An aspartate sits in a loop just beyond a short, alanine-rich helix, offering a binder both a negative charge and nearby backbone groups for hydrogen bonding. It belongs to the target, a pentapeptide repeat-containing protein from an unclassified Acinetobacter, possibly represented here by a single domain.

Target sequence: MTQNHEIKNRWTGEVLFTCEIPEGMESGMIARHVAEAAIAADANLRDANLRGADLYDADLRDADLYDADLRDADLRGANLRGANLRGAN

Starting antibody Fv: VH: EVQLVESGGGLVQPGGSLRLSCAASGFTISSYTMHWVRQAPGKGLEWVARINSDSGITRYADSVKGRFTISADTSKNTAYLQMNSLRAEDTAVYYCARVLDLRRYPGQFIGYWGQGTLVTVSS VL: DIQMTQSPSSLSASVGDRVTITCRASQDVILSIYNQLAWYQQKPGKAPKLLIYWASTLQSGVPSRFSGSGSGTDFTLTISSLQPEDFATYYCQQLYDTPYTFGQGTKVEIK

Predicted starting complex, target first:
Amino acid sequence: MTQNHEIKNRWTGEVLFTCEIPEGMESGMIARHVAEAAIAADANLRDANLRGADLYDADLRDADLYDADLRDADLRGANLRGANLRGAN
Amino acid sequence: EVQLVESGGGLVQPGGSLRLSCAASGFTISSYTMHWVRQAPGKGLEWVARINSDSGITRYADSVKGRFTISADTSKNTAYLQMNSLRAEDTAVYYCARVLDLRRYPGQFIGYWGQGTLVTVSS
Amino acid sequence: DIQMTQSPSSLSASVGDRVTITCRASQDVILSIYNQLAWYQQKPGKAPKLLIYWASTLQSGVPSRFSGSGSGTDFTLTISSLQPEDFATYYCQQLYDTPYTFGQGTKVEIK
């Protein structure tokens, strides 16, 4: 049975994006999977709460992450070509 | 039932402008990315543009950047393709298209197509 | 831009034959765990129809004689037993990076 996972607004907790997690996916891959799916969907990730997210090697091309909370996130190896990180921490 | 009906095609001179419409029914366009894909007579498929009308994010093929604008009017459940500075090579059937459910099927996979509208750019 | 090279450009086969069409991407098209590769069928005068997404997942309502395989850069569409209604042109498309390029198409004709 698949489960849903959400990306939420850092200030309000509003759900910005939801997707199903593939059956059997390792817990360490879930944050990257959900982030990549959201960006592929052109989701609005302004103000996203990604604090502590494991985004190692994530493909974040063209992401709009304006004011996103990236504190303690692992962005090593991530592809940020064209991403808007203005105001993100 | 998902339906996409394109309109607005026709004959136009080089350098002219034309606006295509894609009236959607059976779903709300703000819930899915909409695409335009074109096919020149006797040729293959060429992706043109996409819009997520909820986020406002658009993307374009390099061949049309600066000349074409994709947009949506969610109150009319309609997507548009404004085509300016038209060239002979823009002659094609233009398809409006909708993706699969992005929450379940990540990616921009096109699951639904209209029947197309012909644009002919000729002197 | 990612180039999509489809082979062959056309083929003729008999009803019942196994048909294989290949598609090669100029770079890896995997995102997360899913190949961003689709296959479409287009009959004359009609809009394309999605057959396969994620390189190998069959769209609802598509006959099981269609299958997709491959990963990364090399992909294959197989029709296990060709039927008269499979006369069409087939396209692959990468959805990894804009522009979302299509292969040149493969026209399948029934002998």
């Amino acid at each position: 049975m698949t489960q849903n996972h959400e990306i939420k607004n850092r200030w309000t907790g509003e759900v910005l994006f939801t997707c199903e997690i593939p059956e059997g996916m390792e817990s360490g891959m879930i944050a990257r999977h959900v982030a990549e799916a959201a960006i592929a969907a052109d989701a609005n990730l302004r103000d996203a709460n990604l604090r502590g997210a494991d985004l190692y090697d994530a493909d974040l091309r063209d992401a709009d992450l304006y004011d996103a909370d990236l504190r303690d996130a692992d962005l090593r190896g991530a592809n940020l070509r064209g991403a808007n990180l203005r105001g993100a921490n | 039932e998902v339906q996409l009906v394109e309109s607005g095609g026709g004959l136009v001179q080089p350098g002219g402008s034309l606006r295509l419409s894609c009236a959607a029914s059976g779903f709300t366009i703000s819930s899915y990315t909409m695409h335009w894909v074109r096919q020149a007579p006797g040729k293959g498929l060429e992706w043109v543009a996409r819009i997520n009308s909820d986020s406002g994010i658009t993307r374009y093929a390099d061949s049309v950047k600066g000349r074409f604008t994709i947009s949506a009017d969610t109150s009319k459940n309609t997507a548009y393709l404004q085509m300016n500075s038209l060239r002979a090579e823009d002659t094609a059937v233009y398809y409006c298209a909708r993706v699969l459910d992005l929450r379940r099927y990540p990616g921009q996979f096109i699951g639904y197509w209209g029947q197309g509208t012909l644009v002919t750019v000729s002197s | 831009d990612i180039q999509m090279t489809q082979s062959p450009s056309s083929l003729s086969a008999s009803v019942g034959d196994r048909v294989t069409i290949t598609c090669r991407a100029s770079q890896d098209v995997i995102l997360s765990i899913y190949n961003q590769l689709a296959w479409y069928q287009q009959k004359p005068g009609k809009a394309p129809k999605l057959l396969i997404y994620w390189a190998s997942t069959l769209q609802s309502g598509v006959p099981s004689r269609f299958s997709g395989s491959g990963s990364g850069t090399d992909f294959t569409l197989t029709i296990s037993s060709l039927q008269p209604e499979d006369f069409a042109t087939y396209y692959c498309q990468q959805l990894y990076d804009t522009p979302y390029t299509f292969g040149q198409g493969t026209k399948v004709e029934i002998k």

All structures and binding effects described here are computed, not measured. H: and L: mark the antibody's heavy and light chains, target residues have no prefix, and numbering runs sequentially along each chain.

The aspartate is D42, and CDR-H2 surrounds it. CDR-H3 reaches from A37 and A40 on the helix to E20 on a strand. CDR-L1 covers P22, M25, H33 and E36, while CDR-L3 meets D59 and R61.

The first variant is H:P106L/L:S32R. The proline rests on A37, and the serine hydrogen-bonds to H33 and, through a backbone bond, to E36. The pair scores above the start and becomes the working design. H:L106 touches E36 as well as A37. L:R32 keeps the H33 bond, reaches M29 and forms a salt bridge with E36, although it approaches the target's own R32 and some light-chain contacts lapse. Broader coverage of the helix may explain the gain, but neither mutation is isolated.

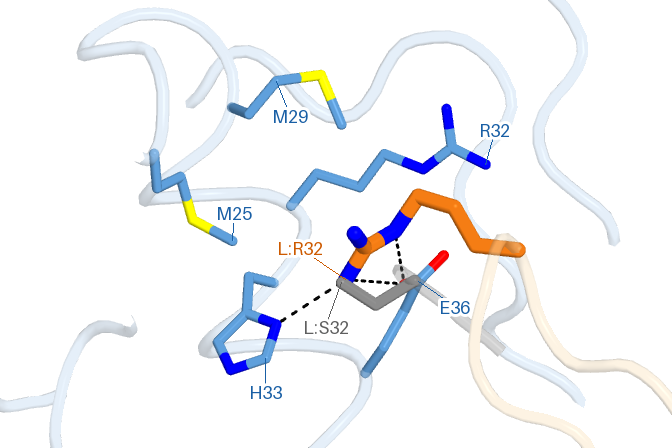
L:S32R near M29, R32, H33 and E36, with the old side chain gray, the new one orange and target residues blue. In every panel, a dashed line is a polar contact in that particular model; the discussion ignores those that don't recur across predictions.

H:S55Y/H:I57N alters a serine that bonds to the D42 backbone and touches N44, and an isoleucine lying against D42. A large loss is predicted, and the complex cannot be modelled reliably. Tyrosine's hydroxyl is probably too far out to replace serine's.

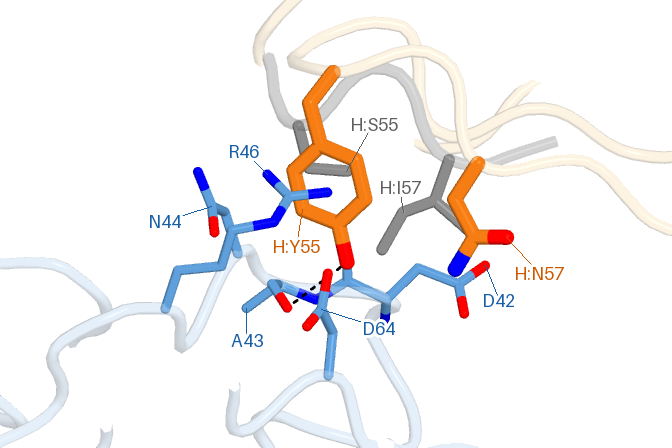
H:S55Y/H:I57N beside D42, A43 and N44.

In H:R50P/H:I57S, the arginine being replaced forms a salt bridge with D42, which the isoleucine also touches. This variant scores far below the working design, with no trustworthy placement. Proline removes the charge and may distort the backbone, while serine offers little packing surface.

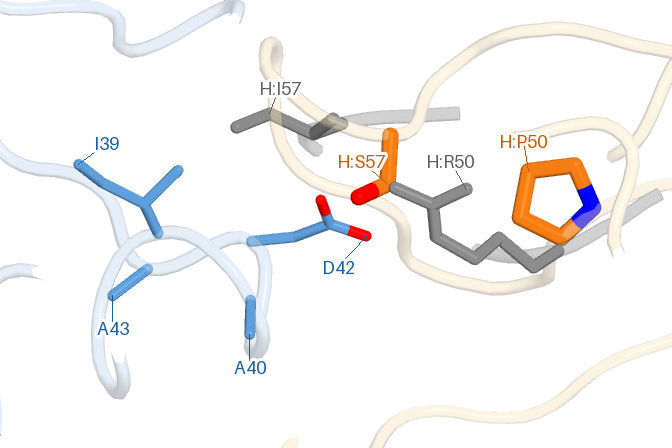
H:R50P/H:I57S near A40, D42 and A43, overlaid on the earlier pose.

H:L106K/L:R32S replaces the leucine on E36 and A37 and the arginine paired with E36. It is predicted to be very damaging, and its binding geometry is uncertain. Serine was workable in the starting design, so suspicion falls on placing a charged lysine against the helix.

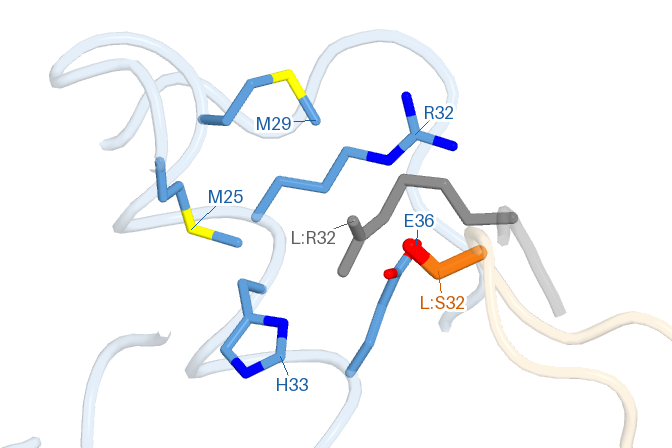
L:R32S near H33 and E36, overlaid on the earlier pose.

H:T33W/H:R59L changes two residues that only graze the target, at A41 and D62 respectively. The predicted loss is large, and no dependable arrangement emerges. Tryptophan may crowd the end of the helix, and leucine removes a positive charge from an acidic neighborhood.

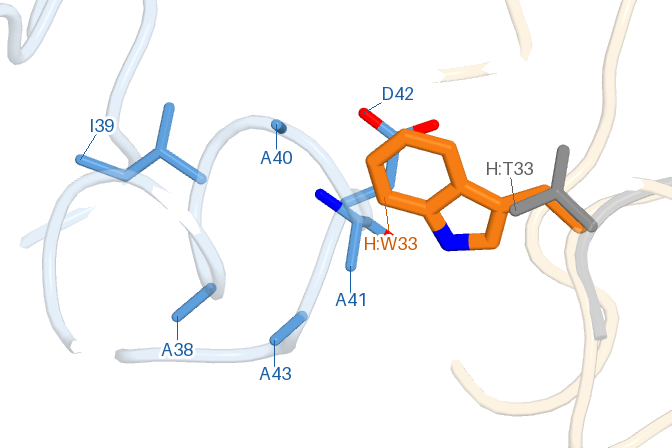
H:T33W near A40, A41 and D42, overlaid on the earlier pose.

H:N52D/H:S55A changes two hydrogen-bond donors: the asparagine bonds to the backbone of A41 and D42, and the serine to that of D42. The variant scores far below the working design and cannot be placed with confidence. Neither new side chain normally donates a hydrogen bond, and aspartate would probably repel D42.

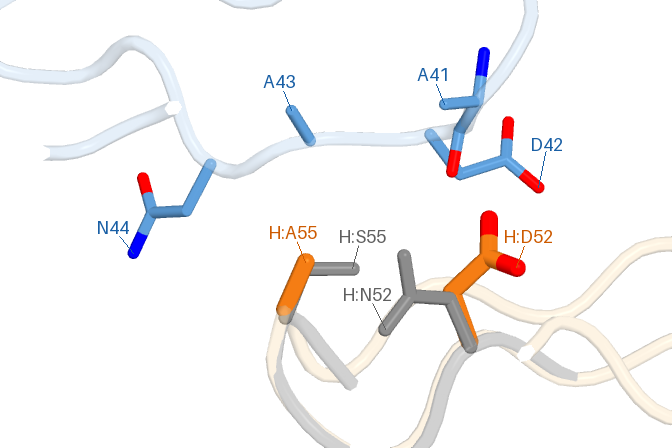
H:N52D/H:S55A near A41, D42 and N44, overlaid on the earlier pose.

In CDR-H3, H:L102Y/H:G107P replaces a leucine resting on A41 and a glycine brushing A40. A large predicted loss follows, leaving the contacts unresolved. Proline may forbid a loop shape that glycine allows, though this pair alone cannot clear the tyrosine.

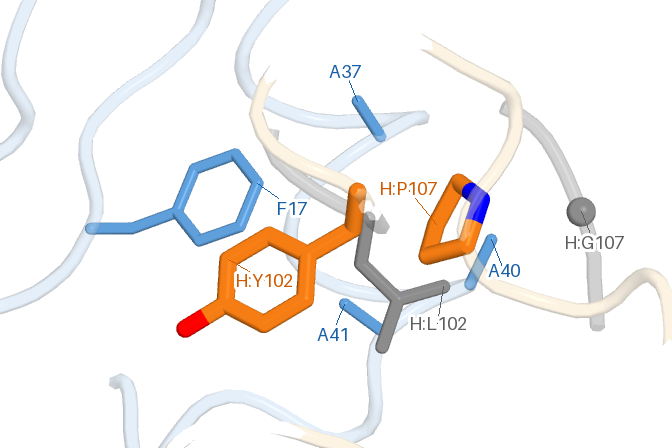
H:L102Y/H:G107P near F17, A40 and A41, overlaid on the earlier pose.

H:S55V/H:I57V returns to the serine bonded to the D42 backbone and the isoleucine against D42. It scores below the working design. Both valines touch D42, but position 55 gives up its hydrogen bond and its N44 contact, and H:N52 loses its own bond to the D42 backbone. Nonpolar contact seems a poor substitute for these bonds.

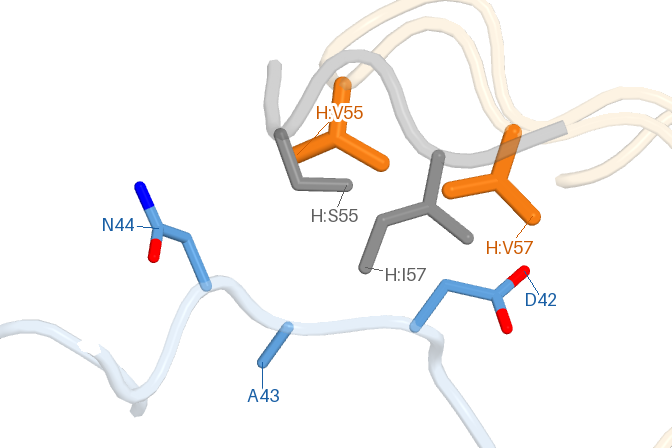
H:S55V/H:I57V beside D42, A43 and N44.

H:L102K/H:R104K swaps out the leucine on A41 and an arginine that lies along E20 and forms a salt bridge with it. The pair is predicted to be severely damaging, with no credible model of the interface. A charge may suit the A41 surface poorly, or lysine may fail to reproduce arginine's broad contact with E20.

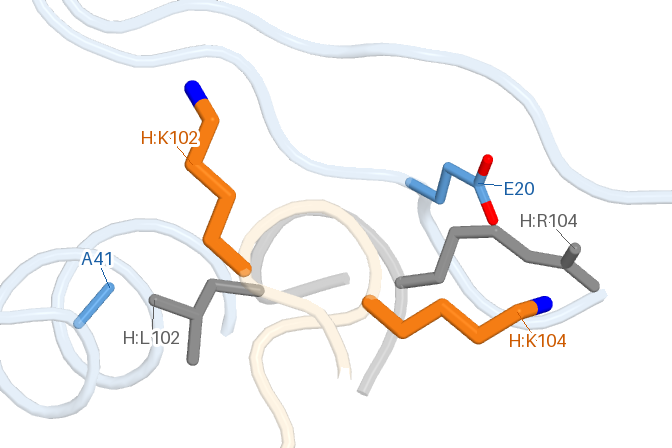
H:L102K/H:R104K with E20 and A41.

L:R32S/L:L95V removes the arginine that meets M29, R32, H33 and E36, and shortens a leucine with no persistent target contact. This is a predicted gain, and both mutations enter the working design. L:S32 bonds to H33 and regains the backbone bond with E36. L:I33 settles onto P22 and M25, and L:Y34 onto P22, while H:L106 leaves E36. Better seating of CDR-L1 and less repulsion from R32 may outweigh the lost salt bridge, although L:V95, which also lacks a lasting contact, could help indirectly.

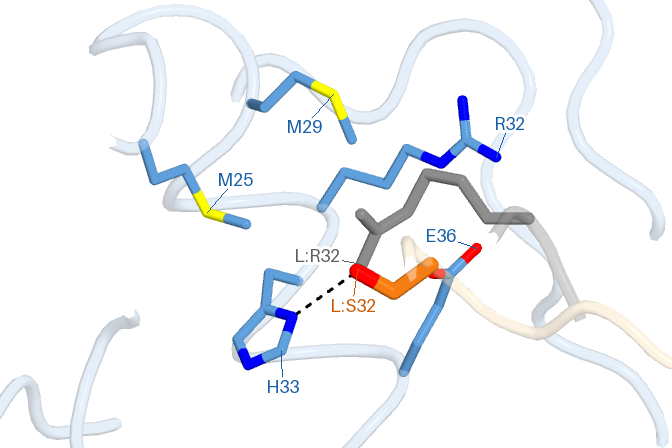
L:R32S near M25, R32, H33 and E36.

H:R50H/H:N52I replaces both the arginine paired with D42 and the asparagine bonded to the A41 and D42 backbone. The predicted loss is large, and the antibody's position becomes uncertain. Histidine is shorter and mostly neutral, and isoleucine's side chain cannot hydrogen-bond, so both interactions probably disappear.

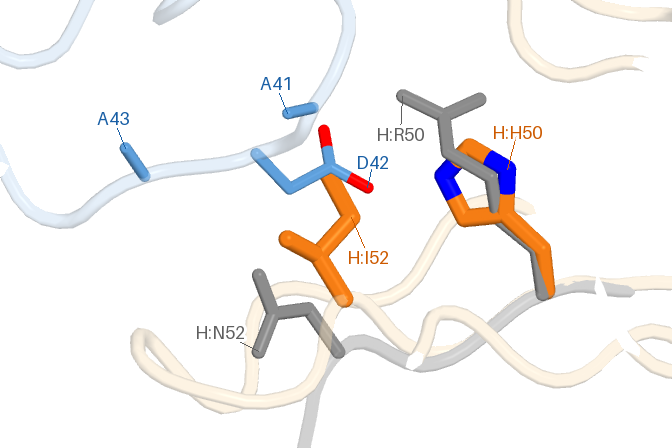
H:R50H/H:N52I near A41, D42 and A43, overlaid on the earlier pose.

H:N52T/L:Y96D changes that same asparagine, along with a tyrosine that bonds to D59 and lies against R61. It is predicted to be damaging. H:T52 hydrogen-bonds to D42 but drops the bonds to the target backbone. L:D96 gains a salt bridge and a backbone bond with R61, yet sits close to the negative D59, and L:L31 slips off E36. The new salt bridge apparently cannot cover these costs.

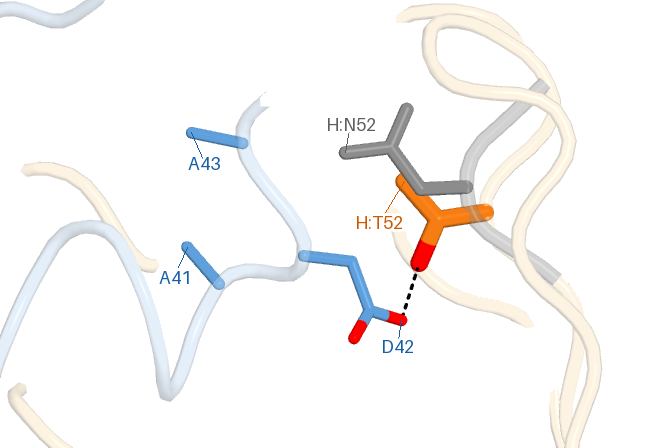
H:N52T beside A41, D42 and A43.

H:I57K/H:L102Y replaces the isoleucine on D42 and the leucine on A41. The combination is predicted to be advantageous and becomes the working design. H:Y102 keeps A41 and reaches F17, while H:K57 lies against D42 without forming a salt bridge. Around them, H:R59 now pairs with D42, H:R50 bonds to the A40 backbone, and H:L106 touches H33. The added aromatic packing and the reorganized D42 network could both contribute. Since tyrosine fits here, proline looks the likelier cause of the loss with H:L102Y/H:G107P.

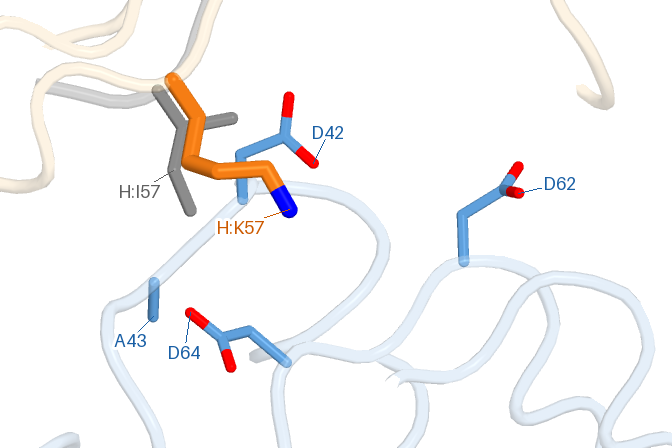
H:I57K near D42, D62 and D64.

H:R59K/L:S32R alters the arginine newly paired with D42 and the serine bonded to H33 and E36. It scores below the working design. H:K59 pairs with D62 instead, and H:R50 loses its bond to A40. L:R32 again forms a salt bridge with E36 and approaches R32, and again L:I33 leaves P22. That recurring pattern suggests arginine unsettles CDR-L1, and that the first variant's gain owed more to H:P106L. Here, the weakened network around D42 may share the blame.

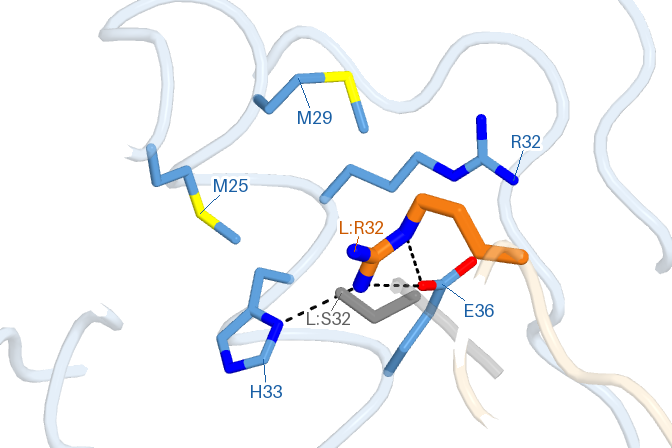
L:S32R near M29, R32, H33 and E36.

H:R103V/L:Y34V replaces an arginine whose backbone bonds to the backbone of E20, and a tyrosine lying on P22 and H33. The result is a large predicted loss. L:V34 keeps both neighbors, but H:V103 only skims T18 and the E20 bond is gone. H:Y102 leaves F17 and H:L106 leaves H33 and A37, despite new CDR-H3 contacts with N4, F17 and A41. The loop seems to shift, suggesting that a side chain can matter even when its contact runs through the backbone, though the smaller L:V34 may also contribute.

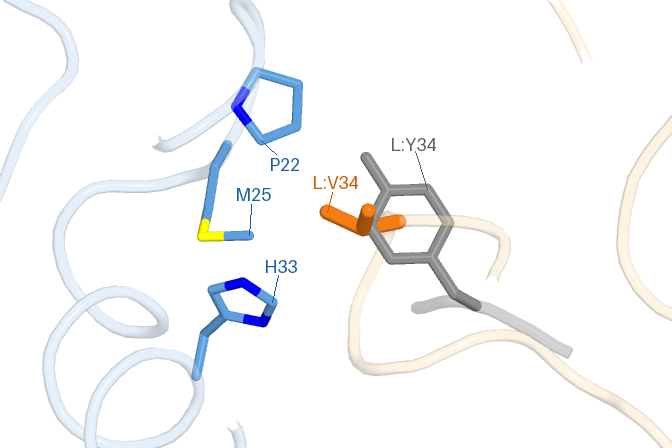
L:Y34V with P22, M25 and H33.

The best design overall is the one reached with H:I57K/H:L102Y. It carries H:I57K/H:L102Y/H:P106L/L:L95V relative to the start, with serine restored at L:32. It scores far above the starting design, and its predicted interface is confident.

Final antibody Fv: VH: EVQLVESGGGLVQPGGSLRLSCAASGFTISSYTMHWVRQAPGKGLEWVARINSDSGKTRYADSVKGRFTISADTSKNTAYLQMNSLRAEDTAVYYCARVLDYRRYLGQFIGYWGQGTLVTVSS VL: DIQMTQSPSSLSASVGDRVTITCRASQDVILSIYNQLAWYQQKPGKAPKLLIYWASTLQSGVPSRFSGSGSGTDFTLTISSLQPEDFATYYCQQVYDTPYTFGQGTKVEIK

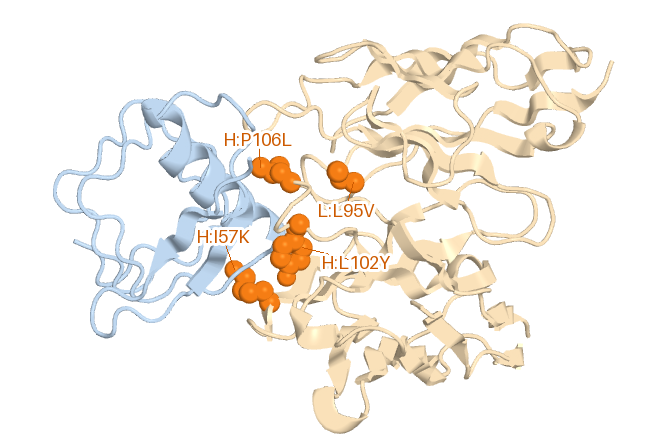
The final complex, with the target pale blue, the binder pale orange and side chains that differ from the start as orange spheres.

The predictions favor a binder that surrounds D42 with positive charge and well-placed hydrogen-bond donors. H:R50 and H:R59 supply salt bridges, the short polar H:N52 and H:S55 engage the target backbone, and H:K57 packs alongside. Every variant that changes H:50, H:52, H:55 or H:59 scores lower, although each carries a second mutation.

Along the helix, the predictions favor nonpolar or aromatic surface, with H:L106 on H33 and A37 and H:Y102 spanning A41 and F17. They also favor keeping H:G107, probably for loop shape, and H:R103 and H:R104 at E20. On the light chain, a small L:S32 appears to let L:I33 and L:Y34 cover the P22 and M25 patch, while L:Y96 bonds to D59 and L:D97 pairs with R61.

The changes to avoid, on the same paired and computed evidence, are prolines at H:50 or H:107, bulk at H:33 or H:55, lysines at H:102 or H:106, and acidic side chains facing D42 or D59. A new salt bridge is not expected to help reliably when it brings like charges together or displaces the contacts around it.